# Side-chain edits in a minibinder against a Streptomyces maturation protease

The surface covered by the binder comprised a group of β-strands, a neighbouring helix and the loops around them, and was largely hydrophobic, with several arginines among the nonpolar side chains. It belonged to the nickel-type superoxide dismutase maturation protease of Streptomyces, and the binder was a helical protein of 83 residues.

Target sequence: MTDQGREPKVPLGIAEVTGTSMVPTLLHGDQLLVHYGTELRAGDVAVLRHPLQQDLLIVKRLIELREGGWWVLGDNPDDEVVDSRAFGTVPCELVLGRVRGRYRPLTRGRQRSLGVLLSWVVSAVRPVFADRSVSRRLRAR

Starting binder: MKEEFKEFLEYLFKNYGIEEVLMKVMALVAILLAEKGIELTAEQFSKFVKYIEKASKYDEISEEEFYNLQKKILEFLDKVLNQ

A model of the two together, with the target as the first chain:
Amino acid sequence: MTDQGREPKVPLGIAEVTGTSMVPTLLHGDQLLVHYGTELRAGDVAVLRHPLQQDLLIVKRLIELREGGWWVLGDNPDDEVVDSRAFGTVPCELVLGRVRGRYRPLTRGRQRSLGVLLSWVVSAVRPVFADRSVSRRLRAR
Amino acid sequence: MKEEFKEFLEYLFKNYGIEEVLMKVMALVAILLAEKGIELTAEQFSKFVKYIEKASKYDEISEEEFYNLQKKILEFLDKVLNQ
């Protein structure tokens, strides 16, 4: 029996958002639940290596698959253009994982009571869903 | 998915303190349930709060206590995700 389909790697990880390119979907300081090595589809939010500075990890929304890779955009219409409009397509091997959700860390020094934790889960923890409408909104600009 | 959770928990325990691990696990559970359109029940939430309260008192714990807590987390995840 071959084990080729069962070789594990760590498929889930945590990443931290810096910057404002994904506002309002993601805010600076958000912690991301990232699913690595999974199938990627248009509309997903993904962690990827910047194609021109590959030691830099960035978070963008996958818009469409083109011949050279993914066309990606930030969600923030008011931000500087720091996505495929500036650097072009992102080769598929540089798109590392799909963002499944984000949470905002509980403020340091607060008591860990049932009420505080319930409020935190309700207000600060959210899945991140695929959204195929973002490109239409940004293109209209 | 059970194997992915086990590997993720091992990663978390290796890189974070026990209280932070439990907070991240609670976030993970909430995200996964929301993806399925399932709300966390008050009983499930209360159990998780109890684990966090116990963990917040762990300045020094034995290796056995740490392992037992990890096992309880995995059992909780299995029950919640298979309800």

At the outset, the binder's first helix lay against target residues 11–14 and Leu33. Its second helix ran across the strands to the target helix, reaching target Arg112 at one end and Arg100 at the other, and its third helix also met the target helix.

All structures and binding effects described here were computed, and none was measured. Each mutant carried two edits and was compared with the parent, the best design up to that point. Below, target residues are labelled as such, and all others are the binder's.

## 1. I31E and E35D

The mutant with I31E and E35D was far less likely to bind, by the model, and had no reliable pose. In the parent, Ile31 of the second helix rested on target Leu33, Gly101, Val125 and Pro127, while Glu35 formed a salt bridge with target Arg100. Burying a carboxylate in that nonpolar patch was probably costly, and the shorter aspartate may have reached the arginine poorly.

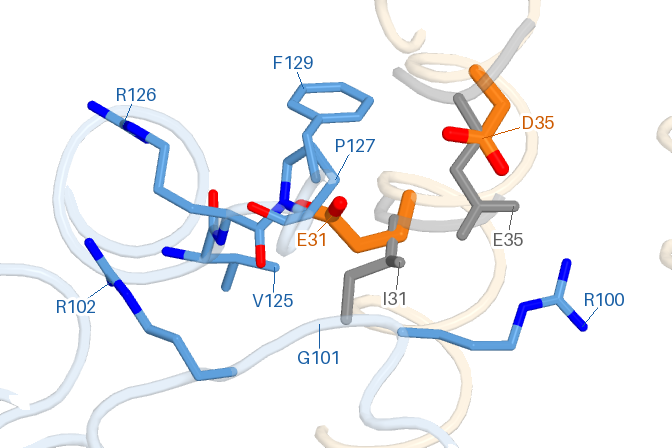
I31E and E35D overlaid on the parent's pose near target Arg100, Val125 and Pro127, with old side chains gray, new ones orange and target residues blue. Throughout, dashed lines are the polar contacts of just the one model drawn; a bond that most other predictions lack is treated as absent in the text.

## 2. K24F and A34E

K24F with A34E also made binding much less likely in the model, which could not place the mutant with confidence. Lys24 had lain against target Ile14 and hydrogen-bonded to target Tyr103, a bond that phenylalanine cannot make. Ala34 had touched target Pro127, where an acid may have been unwelcome. Either edit could have been responsible.

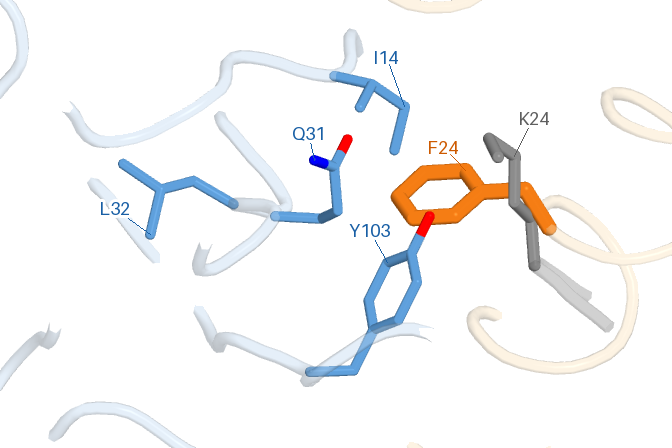
K24F overlaid on the parent's pose, with target Ile14, Gln31 and Tyr103.

## 3. M23Q and A34K

By the model, M23Q and A34K made the design more likely to bind, and this mutant became the parent. Met23 had packed against target Leu106, Leu117 and Trp120. Glutamine gave up target Leu117 but added hydrogen bonds to target Gln111 and the backbone of target Leu106. Lys34 stayed against target Pro127 and bonded to the backbone of target Val121 and Val125.

Lysine suits the end of a helix, where backbone carbonyls often lack partners. The new bonds plausibly outweighed the lost packing, which also involved Met26 and Ile52, although neither edit could be credited alone.

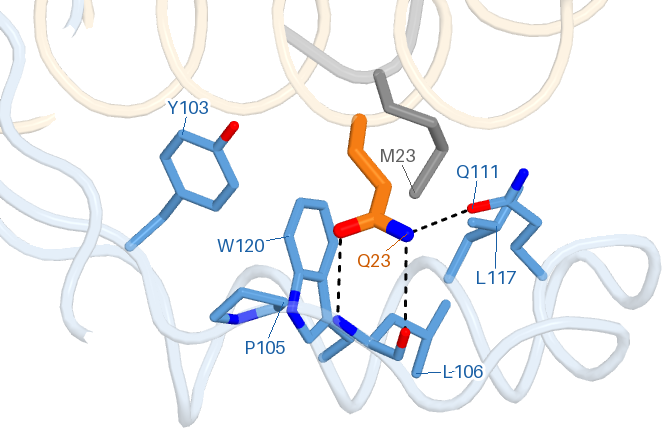
M23Q among target Leu106, Gln111, Leu117 and Trp120.

## 4. Y11E and Q23M

Combining Y11E with Q23M left the binder far less likely to bind, by the model, with no dependable pose. Reverting to methionine removed the hydrogen-bonding amide of Gln23, but the starting design had docked with methionine there. Suspicion therefore also fell on Tyr11 in the first helix, although it had no stable target contact to explain the loss.

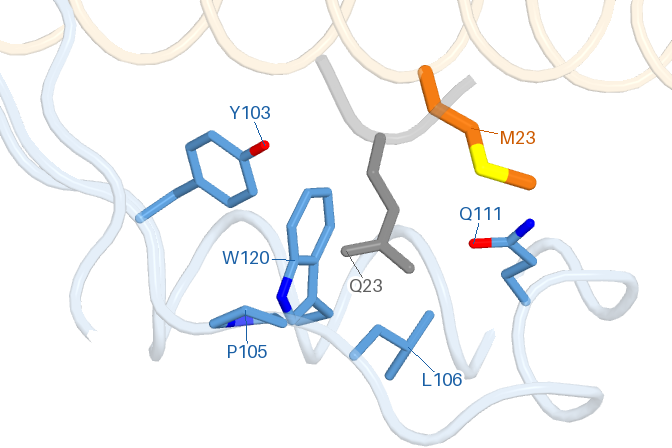
Q23M overlaid on the parent's pose beside target Leu106, Gln111 and Trp120.

## 5. F8M and L28I

The mutant bearing F8M and L28I was about as likely to bind as the parent, by the model, and was not kept. Met8 retained the phenylalanine's contacts with target Leu12, Gly13, Ile14 and Leu33, though not Val10. Ile28 met target Leu33 as leucine had, while Gln23 lost its bond to target Gln111. Both edited sites appeared to tolerate a similar hydrophobic side chain.

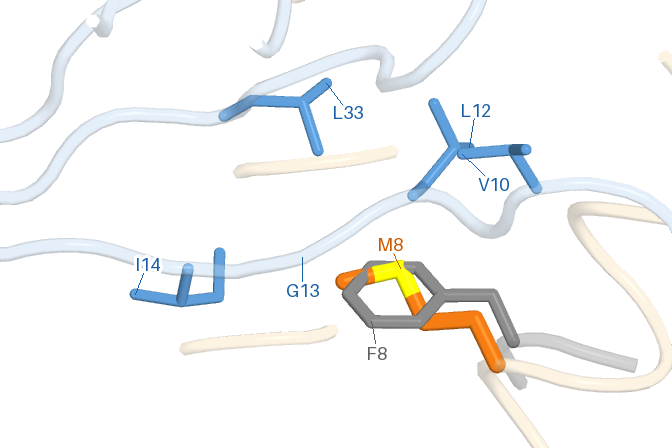
F8M beside target Val10, Leu12, Gly13, Ile14 and Leu33.

## 6. K24R and E35K

With K24R and E35K, the modelled likelihood of binding fell sharply and no trustworthy pose remained. E35K put a positive charge where glutamate had paired with target Arg100, presumably turning attraction into repulsion. Arg24 kept its charge, but its larger end group may have fitted poorly by target Ile14 and Tyr103.

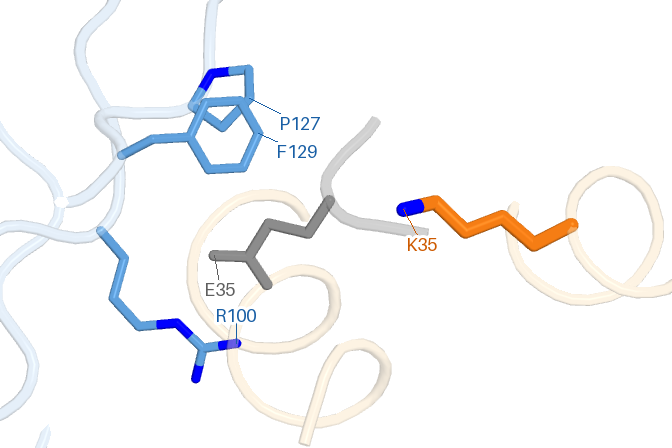
E35K overlaid on the parent's pose near target Arg100, Pro127 and Phe129.

## 7. F5A and L28H

The model judged the F5A and L28H mutant much less likely to bind and could not settle on its position. Phe5 had covered target Leu12, and Leu28 had met target Leu33. Alanine removed most of one nonpolar side chain and histidine made the other polar, which may together have weakened the hold on the strands.

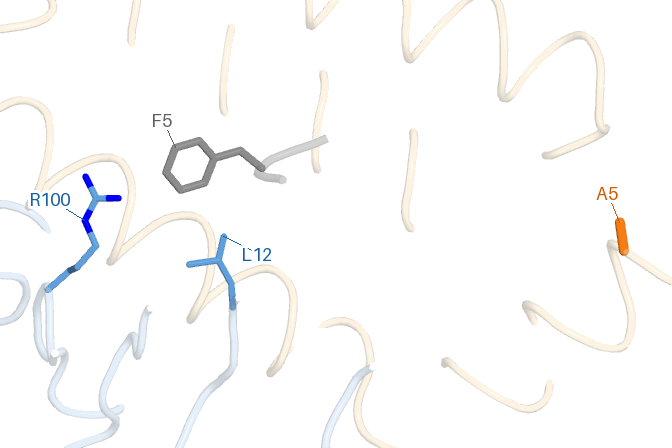
F5A overlaid on the parent's pose, with target Leu12 and Arg100.

## 8. Q23W and K24V

Q23W and K24V together made binding far less likely, by the model, and the pose became uncertain. Tryptophan was perhaps too bulky for the space between target Leu106 and Trp120, and valine could not replace the lysine's hydrogen bond to target Tyr103.

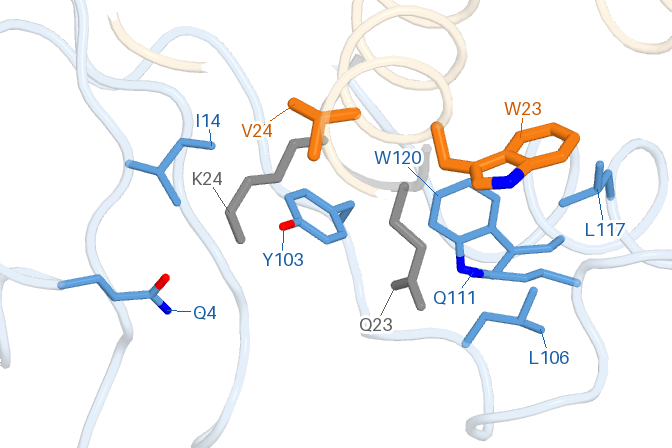
Q23W and K24V overlaid on the parent's pose among target Ile14, Tyr103, Leu106 and Trp120.

## 9. F45W and K50E

F45W and K50E gave a mutant that was more likely to bind, by the model, and both edits were carried forward. In the third helix, Phe45 had touched target Leu117 and Leu118, whereas tryptophan touched only the latter, and Val49 lost target Leu114. Position 50 had no lasting contact before or after. The contacts thus did not explain the gain, although added negative charge might have suited an arginine-rich target.

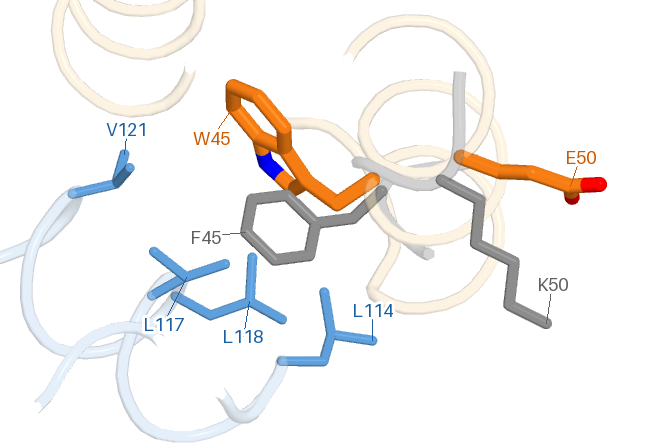
F45W and K50E, with target Leu114, Leu117, Leu118 and Val121.

## 10. E19R and E35R

The mutant carrying E19R and E35R was much less likely to bind, according to the model, and lacked a credible pose. These glutamates, at opposite ends of the second helix, had formed salt bridges with target Arg112 and Arg100 respectively. Arginines in their place would be expected to repel both partners.

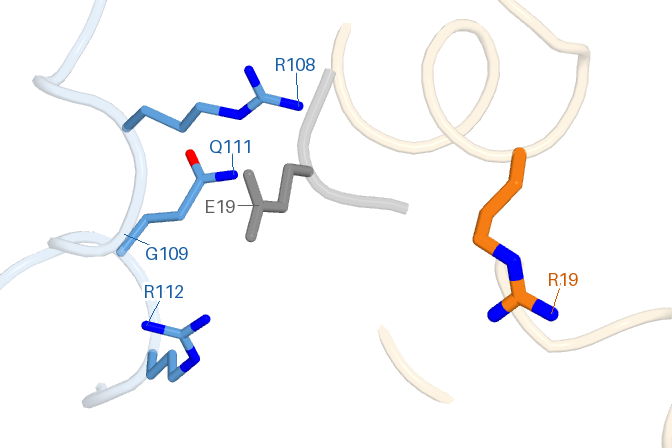
E19R overlaid on the parent's pose near target Arg108, Gln111 and Arg112.

## 11. Y11D and A27V

Binding became far less likely in the model after Y11D and A27V, and no firm placement emerged. Ala27 had sat against target Tyr103 and Val125, where a branched side chain may have lacked room. Tyr11 had only grazed target Glu7, yet this was another loss involving an acid at position 11.

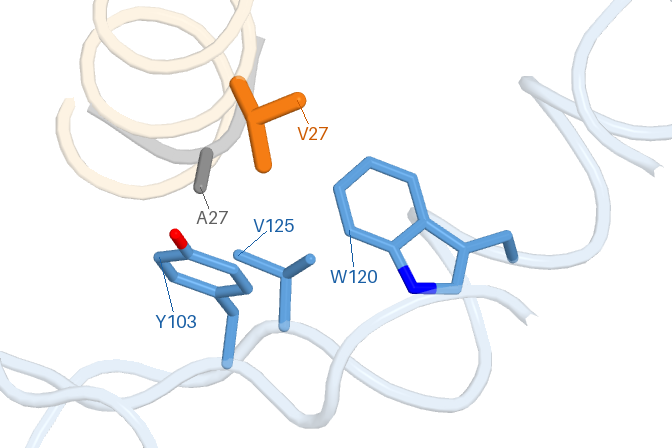
A27V overlaid on the parent's pose beside target Tyr103, Trp120 and Val125.

## 12. E4R and F5L

E4R and F5L left the modelled likelihood of binding essentially unchanged, so the parent stood. Arg4 lay on target Pro11 as glutamate had, despite the reversed charge. Leu5 scarcely reached target Leu12, which Met1 now contacted. This end of the first helix seemed permissive.

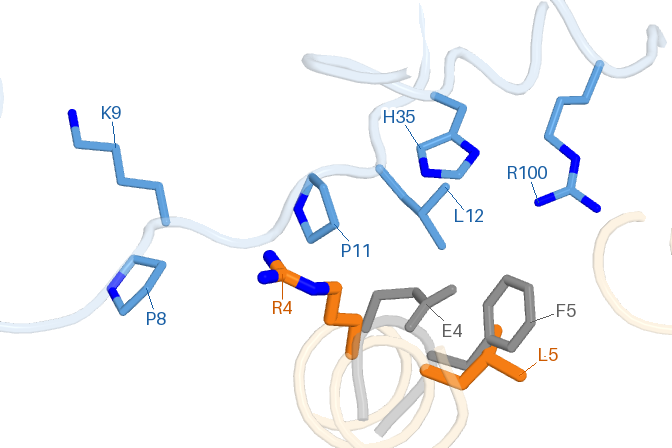
E4R and F5L near target Lys9, Pro11 and Leu12.

## 13. F5Y and W45K

The F5Y and W45K mutant was more likely to bind, by the model, and replaced the parent. Neither new side chain held a steady contact, so the packing of Phe5 on target Leu12 and of Trp45 on target Leu118 disappeared. Leu22 also left target Leu117, and Ala27 left target Val125.

However, Tyr11 now lay on target Gly13 and hydrogen-bonded to the backbone of target Ile14, while Lys24 added packing on target Tyr103. The benefit may therefore have come indirectly, from a better seating on the strands. Because the contact at position 5 proved dispensable here, L28H became the likelier cause of the loss in mutant 7.

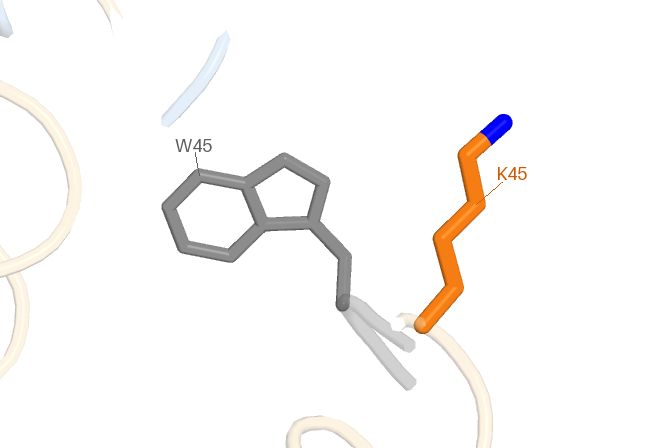
W45K, with the earlier binder overlaid on the new pose and no target residue close enough to be drawn.

## 14. K24F and Y58K

By the model, K24F with Y58K was far less likely to bind. Phe24 touched target Ile14 and Leu33 but lost both the packing and the hydrogen bond with target Tyr103. Nearby, Phe8 gained target Val10 but lost target Ile14 and Leu33, and Tyr11 left target Gly13, suggesting that the new ring displaced its neighbours. In the loop, Lys58 gave up the tyrosine's contact with target Arg112.

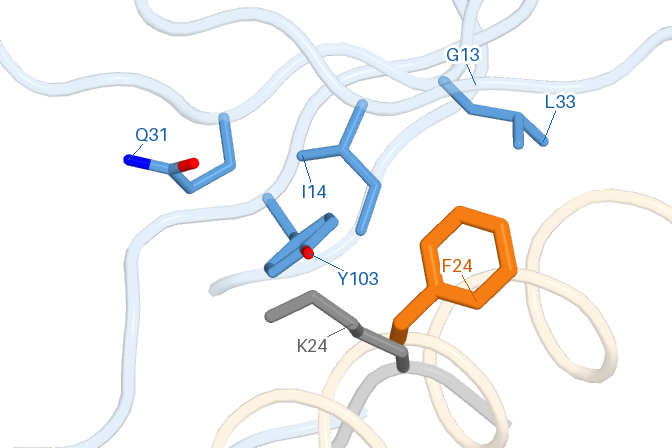
K24F beside target Gly13, Ile14, Leu33 and Tyr103.

## 15. E19L and A30R

E19L and A30R lowered the modelled chance of binding greatly. Position 19 was by now only marginally in contact, near target Arg108, as either residue. Arg30 kept the alanine's contact with target Val125 and added hydrogen bonds to the backbone of target Val121 and Val122. Yet Tyr11 lost its hold on target Gly13 and Ile14, and Met26 left target Leu117. The long arginine may have shifted the binder, gaining local bonds at a greater cost elsewhere.

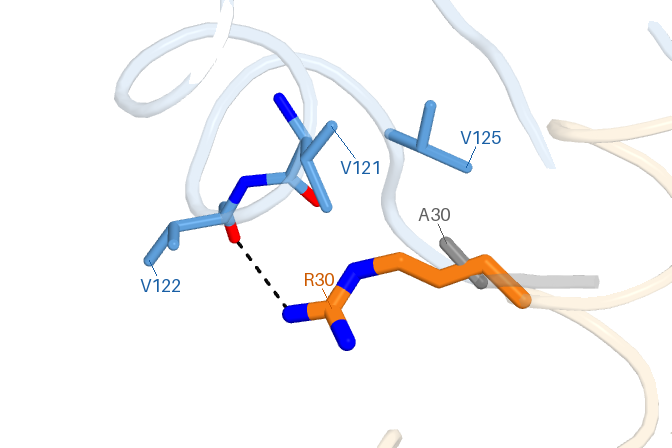
A30R against target Val121, Val122 and Val125.

## 16. K24Y and I31L

The mutant with K24Y and I31L was much less likely to bind, by the model. Leu31 reproduced the isoleucine's contacts, while Tyr24 still touched target Ile14 and Tyr103 but moved its hydrogen bond from target Tyr103 to Gln31. Tyr11 again came away from the strand, and Lys34 lost its bond to target Val121. A ring at position 24 was the more obvious suspect, though the altered shape at 31 could have contributed.

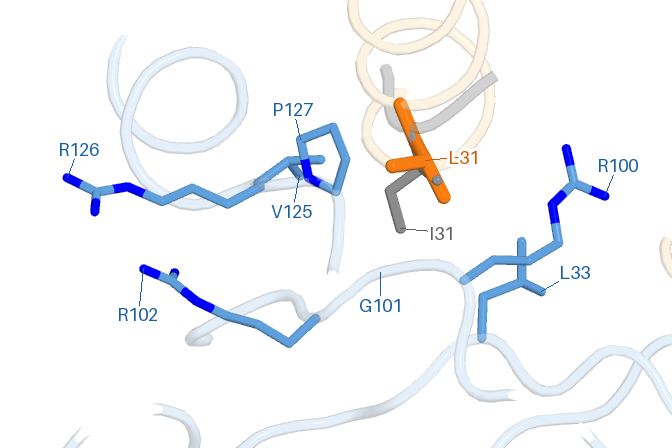
I31L among target Leu33, Arg100, Gly101, Val125 and Pro127.

## 17. E35K and Y58E

E35K paired with Y58E made the design far less likely to bind, and the model offered no convincing pose. In this parent, Glu35 bridged target Arg98 as well as Arg100, so a lysine presumably faced repulsion from both. Any attraction between Glu58 and target Arg112, which the tyrosine had touched, was insufficient to compensate.

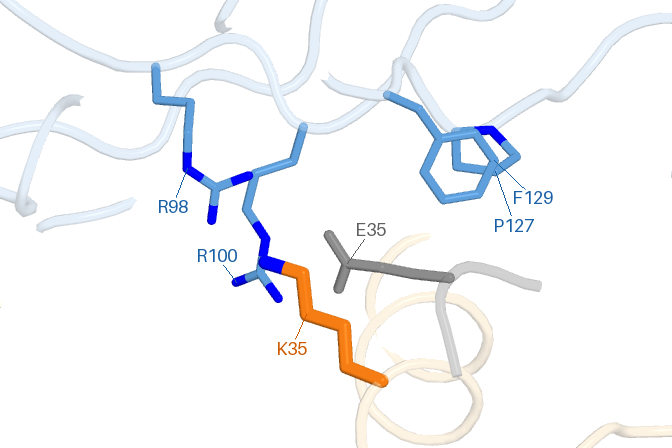
E35K overlaid on the parent's pose near target Arg98 and Arg100.

## 18. A30P and E53M

The A30P and E53M mutant was far less likely to bind, by the model, and adopted a different pose. Ala30 had touched target Val125 and Glu53 target Leu114, but neither replacement kept a stable contact. Proline lacks the backbone amide hydrogen needed within a helix and probably distorted the second helix.

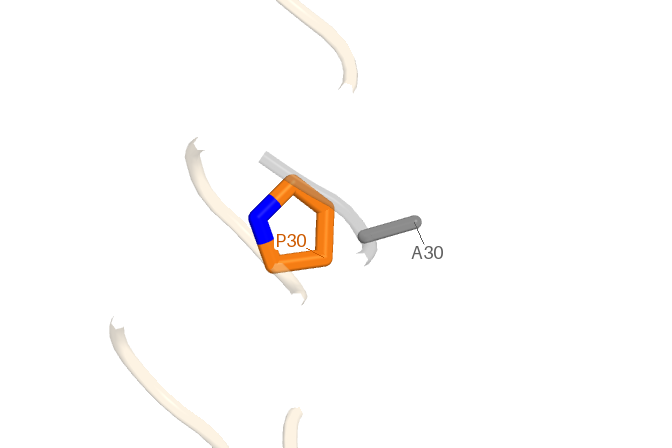
A30P, with the earlier binder overlaid on the new pose and no target residue close enough to be drawn.

## The final design

The best design was mutant 13, which differed from the start by F5Y, M23Q, A34K, F45K and K50E. By the model, it was far more likely to bind than the starting design, and its interface was predicted with confidence.

Final binder: MKEEYKEFLEYLFKNYGIEEVLQKVMALVAILLKEKGIELTAEQKSKFVEYIEKASKYDEISEEEFYNLQKKILEFLDKVLNQ

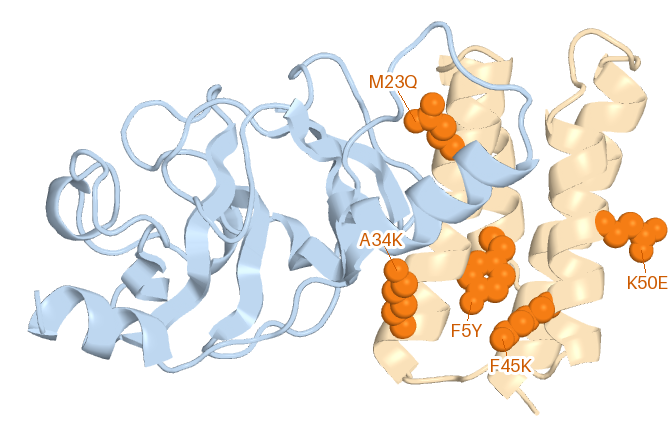
The whole final complex, with the target pale blue, the binder pale orange and the side chains that differ from the start as orange spheres.

## What the predictions favored

Because edits came in pairs, these preferences were inferences. The second helix carried most of the interface. The predictions favored isoleucine at 31 over the target's nonpolar strands, a hydrophobic side chain at 28, and small alanines at 27 and 30. Around these, they favored polar groups with specific partners: Gln23 for the backbone of target Leu106, Lys24 for target Tyr103, Lys34 for the backbone at the end of the target helix, and Glu35 for target Arg98 and Arg100. Every mutant that altered position 24 or 35 was predicted to fare far worse.

In the first helix, the predictions favored a large hydrophobic residue at 8 and tyrosine at 11, while positions 4 and 5 were more forgiving and position 45 in the third helix needed no aromatic ring. Tyr58 and Asp59 met target Arg112 in the final complex. The predictions argued against positive charges facing the target's arginines, acids at 11 or 31, bulky rings at 23 or 24, and proline within the second helix.